Student: Which surface of the target does this minibinder cover? The target is the copper resistance protein CopZ from Pseudoalteromonas.

Target sequence: MLRLRVEKMVCGHCVKAITEAMQTADSQAQVNVRLDDKIVEISSTKEASEIIAIISNAGYSAELINESFA

Starting binder sequence: SERLLRLRLKFMDGSIDDLEEFKKKNPKHAKEIAKAIESMKRLTQEAKRTLEEGDASAEAIRRANKILTAALDIHAKAFQDVKAANQ

Here is the predicted structure of the unmutated complex.
Amino acid sequence: MLRLRVEKMVCGHCVKAITEAMQTADSQAQVNVRLDDKIVEISSTKEASEIIAIISNAGYSAELINESFA
Amino acid sequence: SERLLRLRLKFMDGSIDDLEEFKKKNPKHAKEIAKAIESMKRLTQEAKRTLEEGDASAEAIRRANKILTAALDIHAKAFQDVKAANQ
């Protein structure tokens, strides 16, 4: 599971855009969004760099957090 | 890719609608938010025109995506500036 911070994810349609971009690239991807914290959690077989590129191509810069949620 | 660009265009209208609702909830900042909405609408139209005039070439898609990213930057800034001012 990959955790990313997306600073420009500020509203519900931002969430929908990121979710659909990811699921278009990987139809089996699971995307969980914590909008208040601007965190996106992604379960996918794609590598972190590829996931970041997918989200970037949707218009959203993403930063890898690399920390487990406690 | 052209499919991803079309998806971004679809969600841009929704993002504009979200900002319109945000404006209604924040009347003290309505003028600033309205400027952002106008800019996003103009950039979205420019992106559509760029795609059509470039016949969906790879370069036209790249330029249209850059324009839409600029529109998203304006969208994010408007939300963040108003939220900061309300704190």

Tutor: It covers the target's loop from E7 to C11, the following helix around H13 to E20, and the neighbouring stretch from N57 to Y60. The 87-residue binder meets this surface with its first and third helices. Every structure and every shift in binding we discuss is computed, with none measured.

Student: Each round starts from the best design so far, the working design. Does L4M hurt its binding?

Tutor: No, predicted binding is essentially unchanged. L4, on binder helix 1, rests against target N57, whereas methionine finds no lasting partner. That suggests the contact is dispensable. The working design keeps L4.

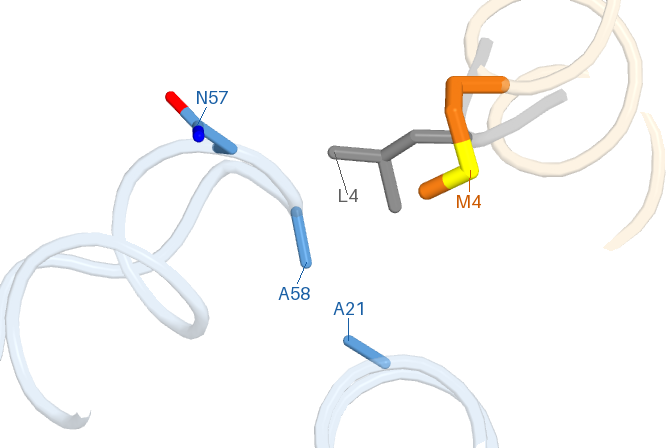
L4M beside target A21, N57 and A58, with the old side chain gray, the new one orange and target residues blue. Only one of the repeated predictions is pictured each time, with dashes for its possible hydrogen bonds; the text goes by what most predictions agree on, which may be fewer bonds.

Student: Would L7E+Q80N strengthen the grip?

Tutor: No, modelled binding stays roughly where it was. On helix 1, L7 lies against target E20, and glutamate puts a like charge there. On helix 3, Q80N trades a hydrogen bond to the target's E7 backbone for one to its K38. Binder L4 also loses target N57. These effects may cancel or may each be small. Neither mutation is kept.

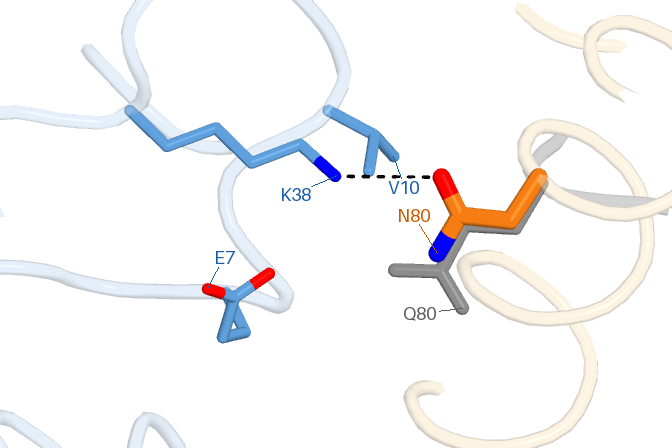
Q80N with target E7, V10 and K38.

Student: How would you characterise the impact of G14L+A76Q on the bound state?

Tutor: It is predicted to be greatly destabilised. The backbone of G14, in helix 1, hydrogen bonds to target H13, while A76, in helix 3, sits against target K8. The variant has no reliable placement, so its contacts are unknown. Enlarging either small residue could crowd the interface.

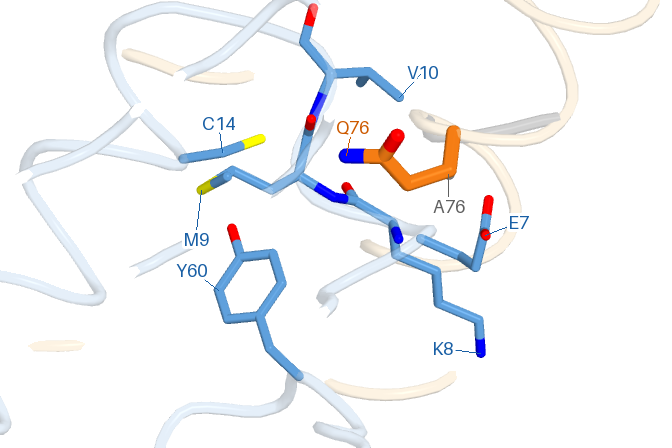
A76Q overlaid on the earlier pose, near target K8, V10 and Y60.

Student: How does L4S+A76I alter recognition of the target?

Tutor: Recognition worsens in the prediction. The original residues touch target N57 and K8 respectively, and the new arrangement is uncertain. Since L4M loses the N57 contact harmlessly, I suspect the bulky, branched isoleucine, though serine could also weaken helix 1.

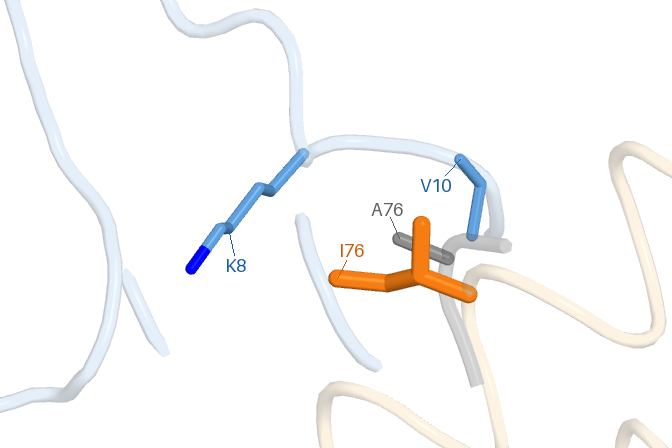
A76I with target K8 and V10.

Student: Does R8W hurt binding?

Tutor: Yes, it is expected to. R8, on binder helix 1, leans on target A58 and hydrogen bonds to its backbone. Where the tryptophan variant sits is unclear. A rigid ring probably cannot match the reach of arginine's flexible hydrogen bond donor at the end of this target helix.

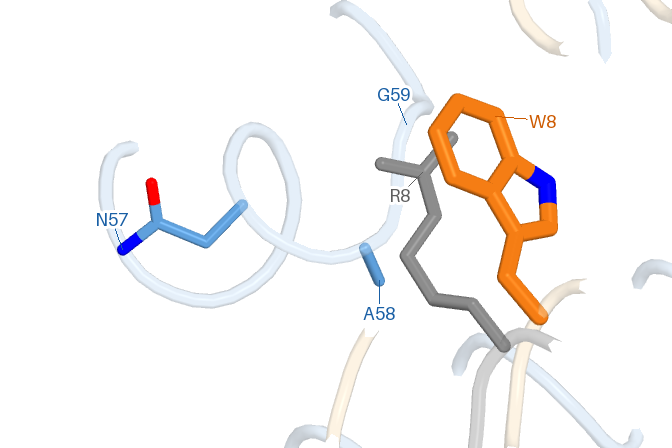
R8W with target N57, A58 and G59.

Student: Would L72F tighten the binder's hold?

Tutor: No, the predicted hold is far weaker. L72, on helix 3, nestles against target G59 and Y60, and with phenylalanine no convincing complex emerges. Both side chains are hydrophobic, so the likely problem is shape: a broad, flat ring may not fit where leucine does.

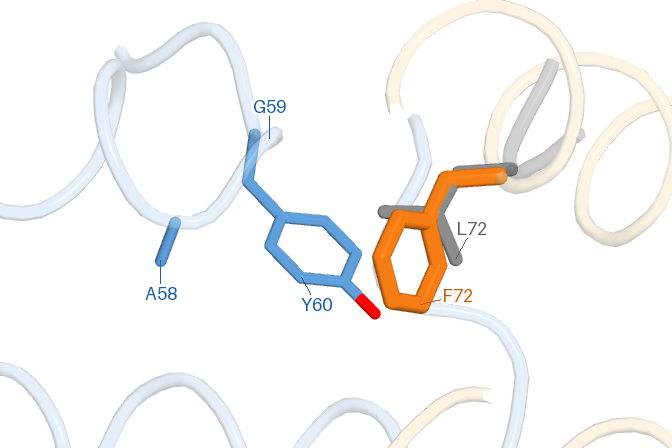
L72F overlaid on the earlier pose, with target A58, G59 and Y60.

Student: What does N65Q+F79R do to the bound state?

Tutor: It destabilises the computed complex. Both positions are on helix 3, where N65 has no regular target partner and F79 covers target V10 and C11. The new contacts cannot be trusted. Placing a charge over that nonpolar patch is the plausible cost, although the pair does not isolate it.

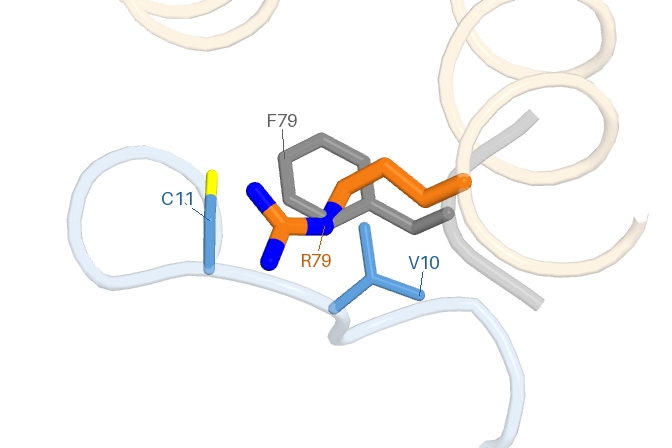
F79R with target V10 and C11.

Student: How does K66R affect recognition?

Tutor: Predicted recognition is about the same. Neither lysine nor arginine at this helix 3 position engages the target consistently, and the positive charge is preserved. The working design is still the starting sequence.

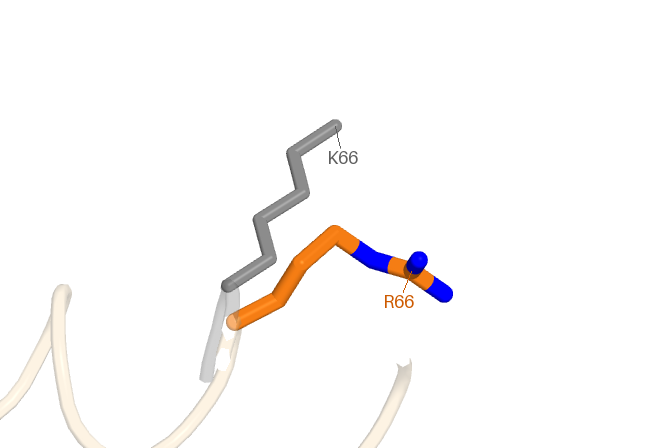
K66R, with no target residue near enough to draw.

Student: Is R8F+D18Q harmful to binding?

Tutor: Yes, predicted binding falls sharply. Binder R8 bonds to the target's A58 backbone. D18, also on helix 1, fits against target C11 and H13 and hydrogen bonds to both the backbone and side chain of H13. The variant's position is unresolved, but phenylalanine cannot donate arginine's hydrogen bond, and glutamine is longer than aspartate and uncharged. Either could matter.

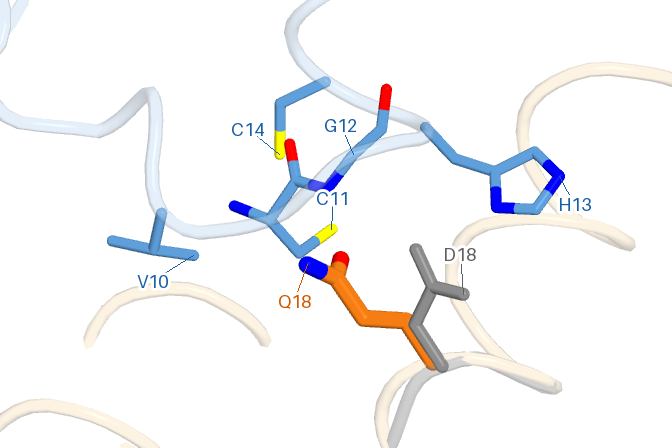
D18Q overlaid on the earlier pose, near target C11, G12 and H13.

Student: Would S15N+D73L strengthen the grip?

Tutor: No, it weakens the modelled grip greatly. S15, on helix 1, only grazes target H13 and C14, while D73, on helix 3, forms a salt bridge with target K8. No dependable arrangement appears afterwards. Leucine cannot pair with that charge, and asparagine may be too large for serine's space.

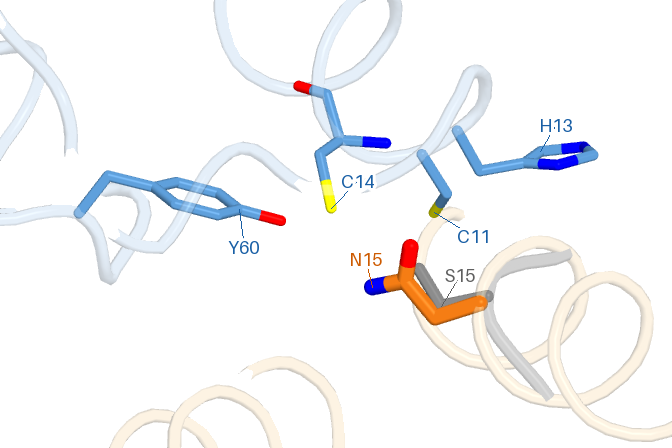
S15N overlaid on the earlier pose, with target C11, H13, C14 and Y60.

Student: What is the impact of D18F on the bound state?

Tutor: It is strongly destabilised in the prediction, leaving the binder's placement uncertain. Phenylalanine adds bulk and cannot make aspartate's hydrogen bonds to target H13. This mutation comes alone, so position 18 itself matters. Aspartate probably suits it because exposed backbone NH groups at the start of a helix welcome a short, negative acceptor.

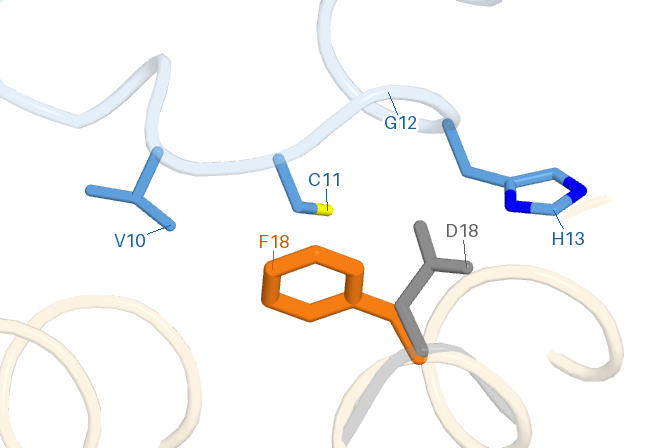
D18F overlaid on the earlier pose, with target V10, C11, G12 and H13.

Student: How does L7Q+A76Q change recognition?

Tutor: Computed recognition becomes much worse. Binder L7 and A76 originally meet target E20 and K8, and the replacements have no reliable contacts to read. All three variants enlarging A76 lose ground, which suggests tight space there, though each carries a second mutation.

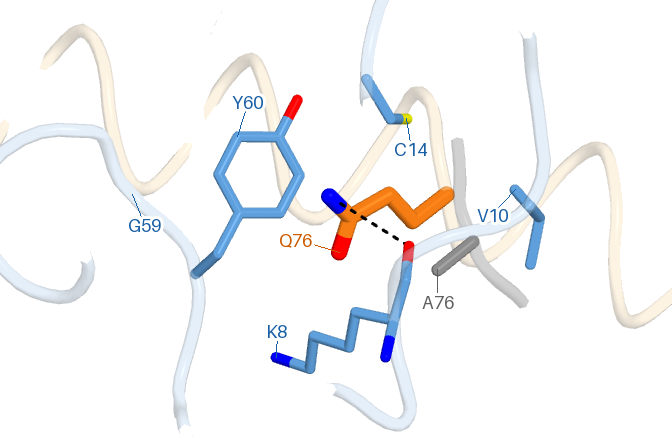
A76Q near target K8, V10 and Y60.

Student: Does F11V+F79L hurt binding?

Tutor: Yes, the predicted loss is large. F11, on helix 1, spreads across target K16, A17 and E20, while binder F79 covers target V10 and C11. The variant cannot be placed with confidence. Both replacements remain nonpolar, so lost size or ring shape at one or both sites may be responsible.

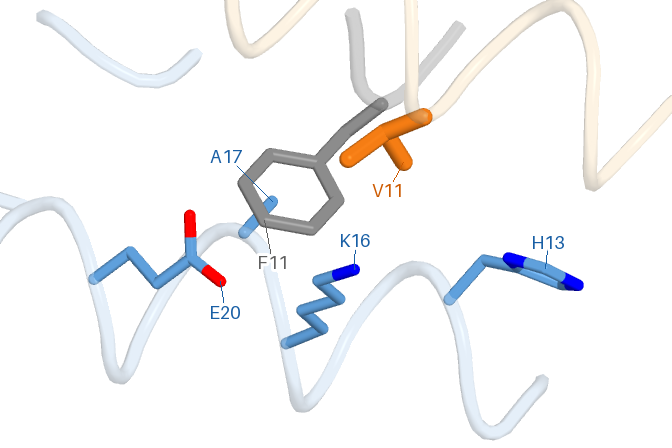
F11V with target H13, K16, A17 and E20.

Student: Would T69D+Q80D give a firmer grip?

Tutor: Yes, it strengthens predicted binding. On helix 3, position 69 just brushes target G59 before and after. D80 replaces glutamine's hydrogen bond to the target's E7 backbone with a salt bridge to its K38. That charge pairing is the likelier source of the gain, though T69D may contribute. Both mutations enter the working design.

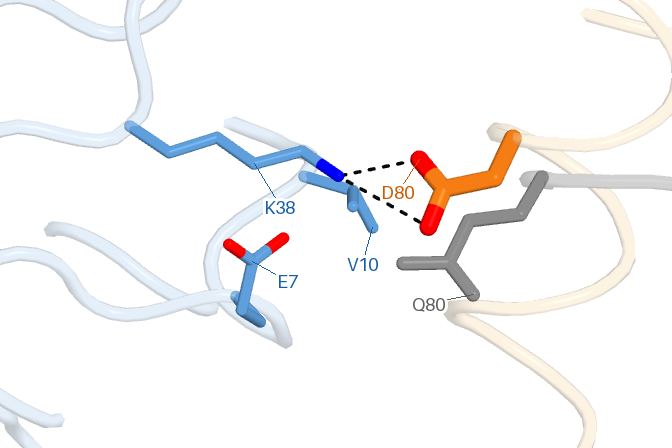
Q80D with target E7, V10 and K38.

Student: How does the bound state respond to F11Y+D18M?

Tutor: The modelled complex is far less stable. In the working design, F11 lies across target K16, A17 and E20, and D18 hydrogen bonds to the target's G12 and H13 backbone and H13 side chain. The new geometry is uncertain. Methionine cannot supply those bonds, and tyrosine's hydroxyl may be awkward to bury.

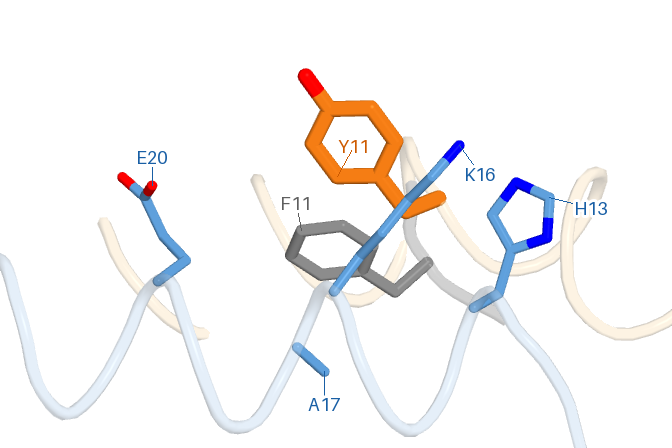
F11Y overlaid on the earlier pose, with target H13, K16, A17 and E20.

Student: What happens to recognition with F11D+L72N?

Tutor: It is predicted to worsen severely, with no credible docking. Two hydrophobic contacts give way to short polar groups: binder F11 on the target helix, and binder L72 on target G59 and Y60. Lost packing is a likely cause, and aspartate might also repel target E20.

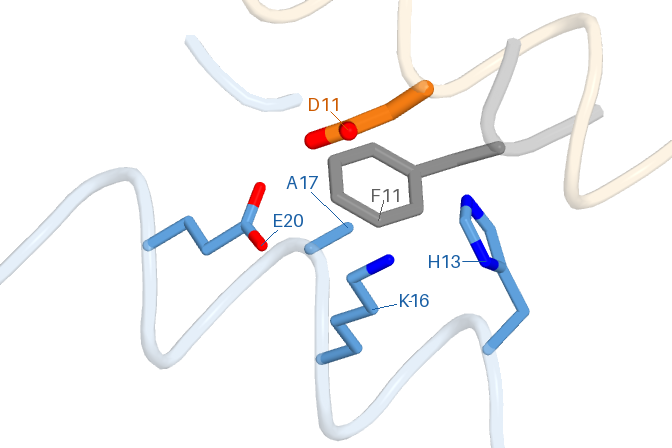
F11D with target H13, K16, A17 and E20.

Student: Does L9I+I37V hurt binding?

Tutor: No, it is predicted to help. These positions, on helices 1 and 2, make no persistent target contact before or after, and binder L72 loses its contact with target G59. The contacts do not explain the gain. Both mutations are carried forward.

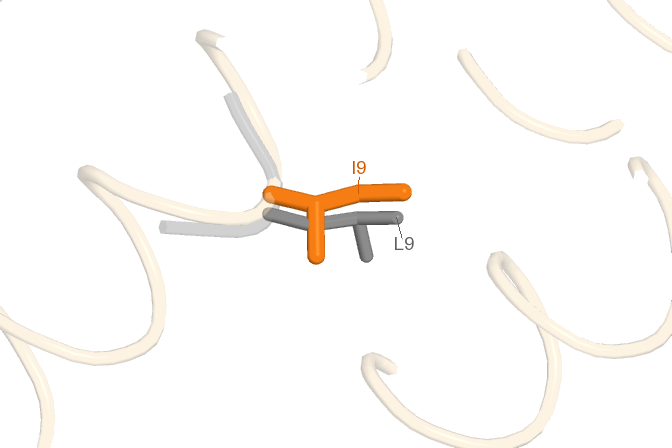
L9I, with no target residue near enough to draw.

Student: Would H75L strengthen the grip?

Tutor: Yes, computed binding is much stronger. H75, on helix 3, touches target C11, whereas leucine settles against target V10. Replacing a polar ring with a hydrocarbon side chain probably gives that valine a better hydrophobic partner. H75L joins the working design.

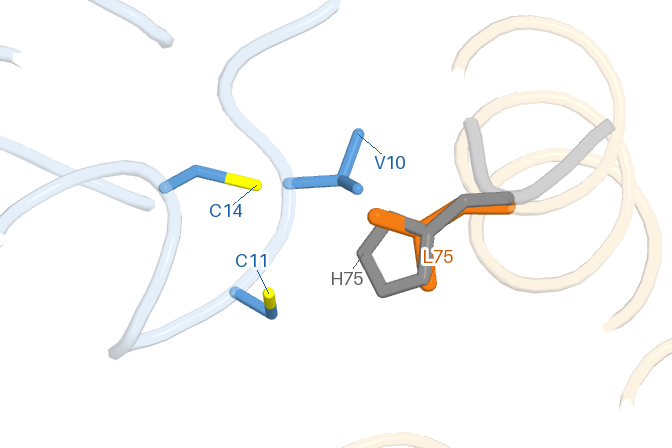
H75L with target V10, C11 and C14.

Student: How would you describe the effect of F11N+D69H on the bound state?

Tutor: It is destabilised in the prediction. Binder F11 spans target K16, A17 and E20, but asparagine reaches only A17. Position 69 skims target G59 either way. The shrunken contact probably explains the loss, although removing D69's charge could count too. Neither mutation is kept.

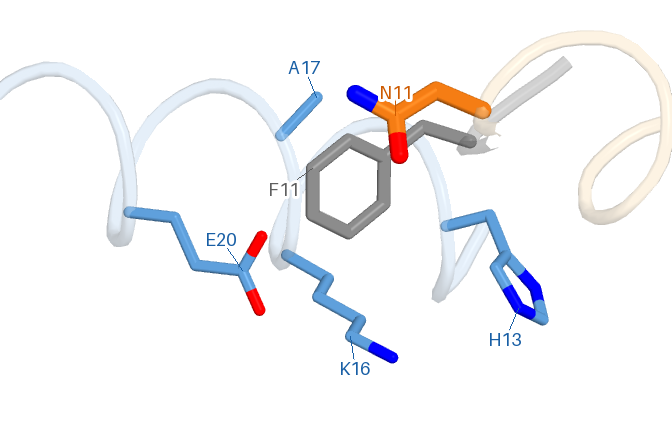
F11N with target H13, K16, A17 and E20.

Student: Which design is best overall?

Tutor: The one carrying L9I+I37V+T69D+H75L+Q80D. It is predicted to bind far better than the start, and its interface is modelled with confidence.

Final sequence: SERLLRLRIKFMDGSIDDLEEFKKKNPKHAKEIAKAVESMKRLTQEAKRTLEEGDASAEAIRRANKILDAALDILAKAFDDVKAANQ

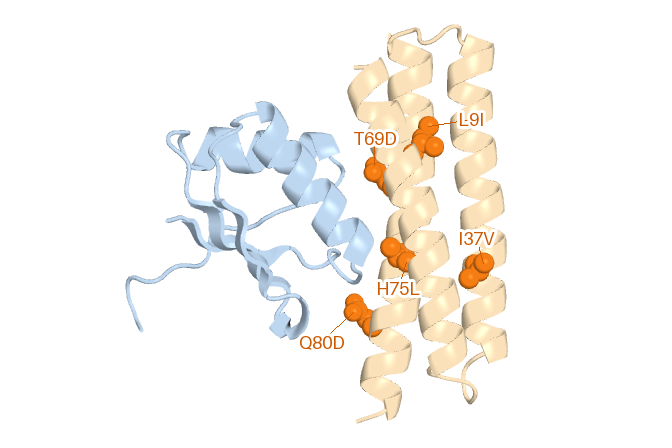
The whole final complex, with the target pale blue, the binder pale orange and side chains that differ from the start as orange spheres.

Student: So what does this target want from a binder?

Tutor: The predictions favour closely fitted nonpolar side chains with a few precise polar anchors. On binder helix 1, that means F11's ring across target K16, A17 and E20, and the short, acidic D18 bonding to target G12 and H13. Binder G14 offers its backbone to target H13, and R8 now rests on target G59.

On helix 3, they favour L75 on target V10, F79 over target V10 and C11, a small A76 against target K8 and V10, and L72 against target K8 and Y60. The binder's acidic D73 and D80 pair with target K8 and K38.

They argue against aromatic replacements at binder positions 8, 18 and 72. Less certainly, because those mutations come in pairs, they also discourage enlarging G14 or A76, removing D73's charge, and exchanging either interface phenylalanine for something smaller or more polar.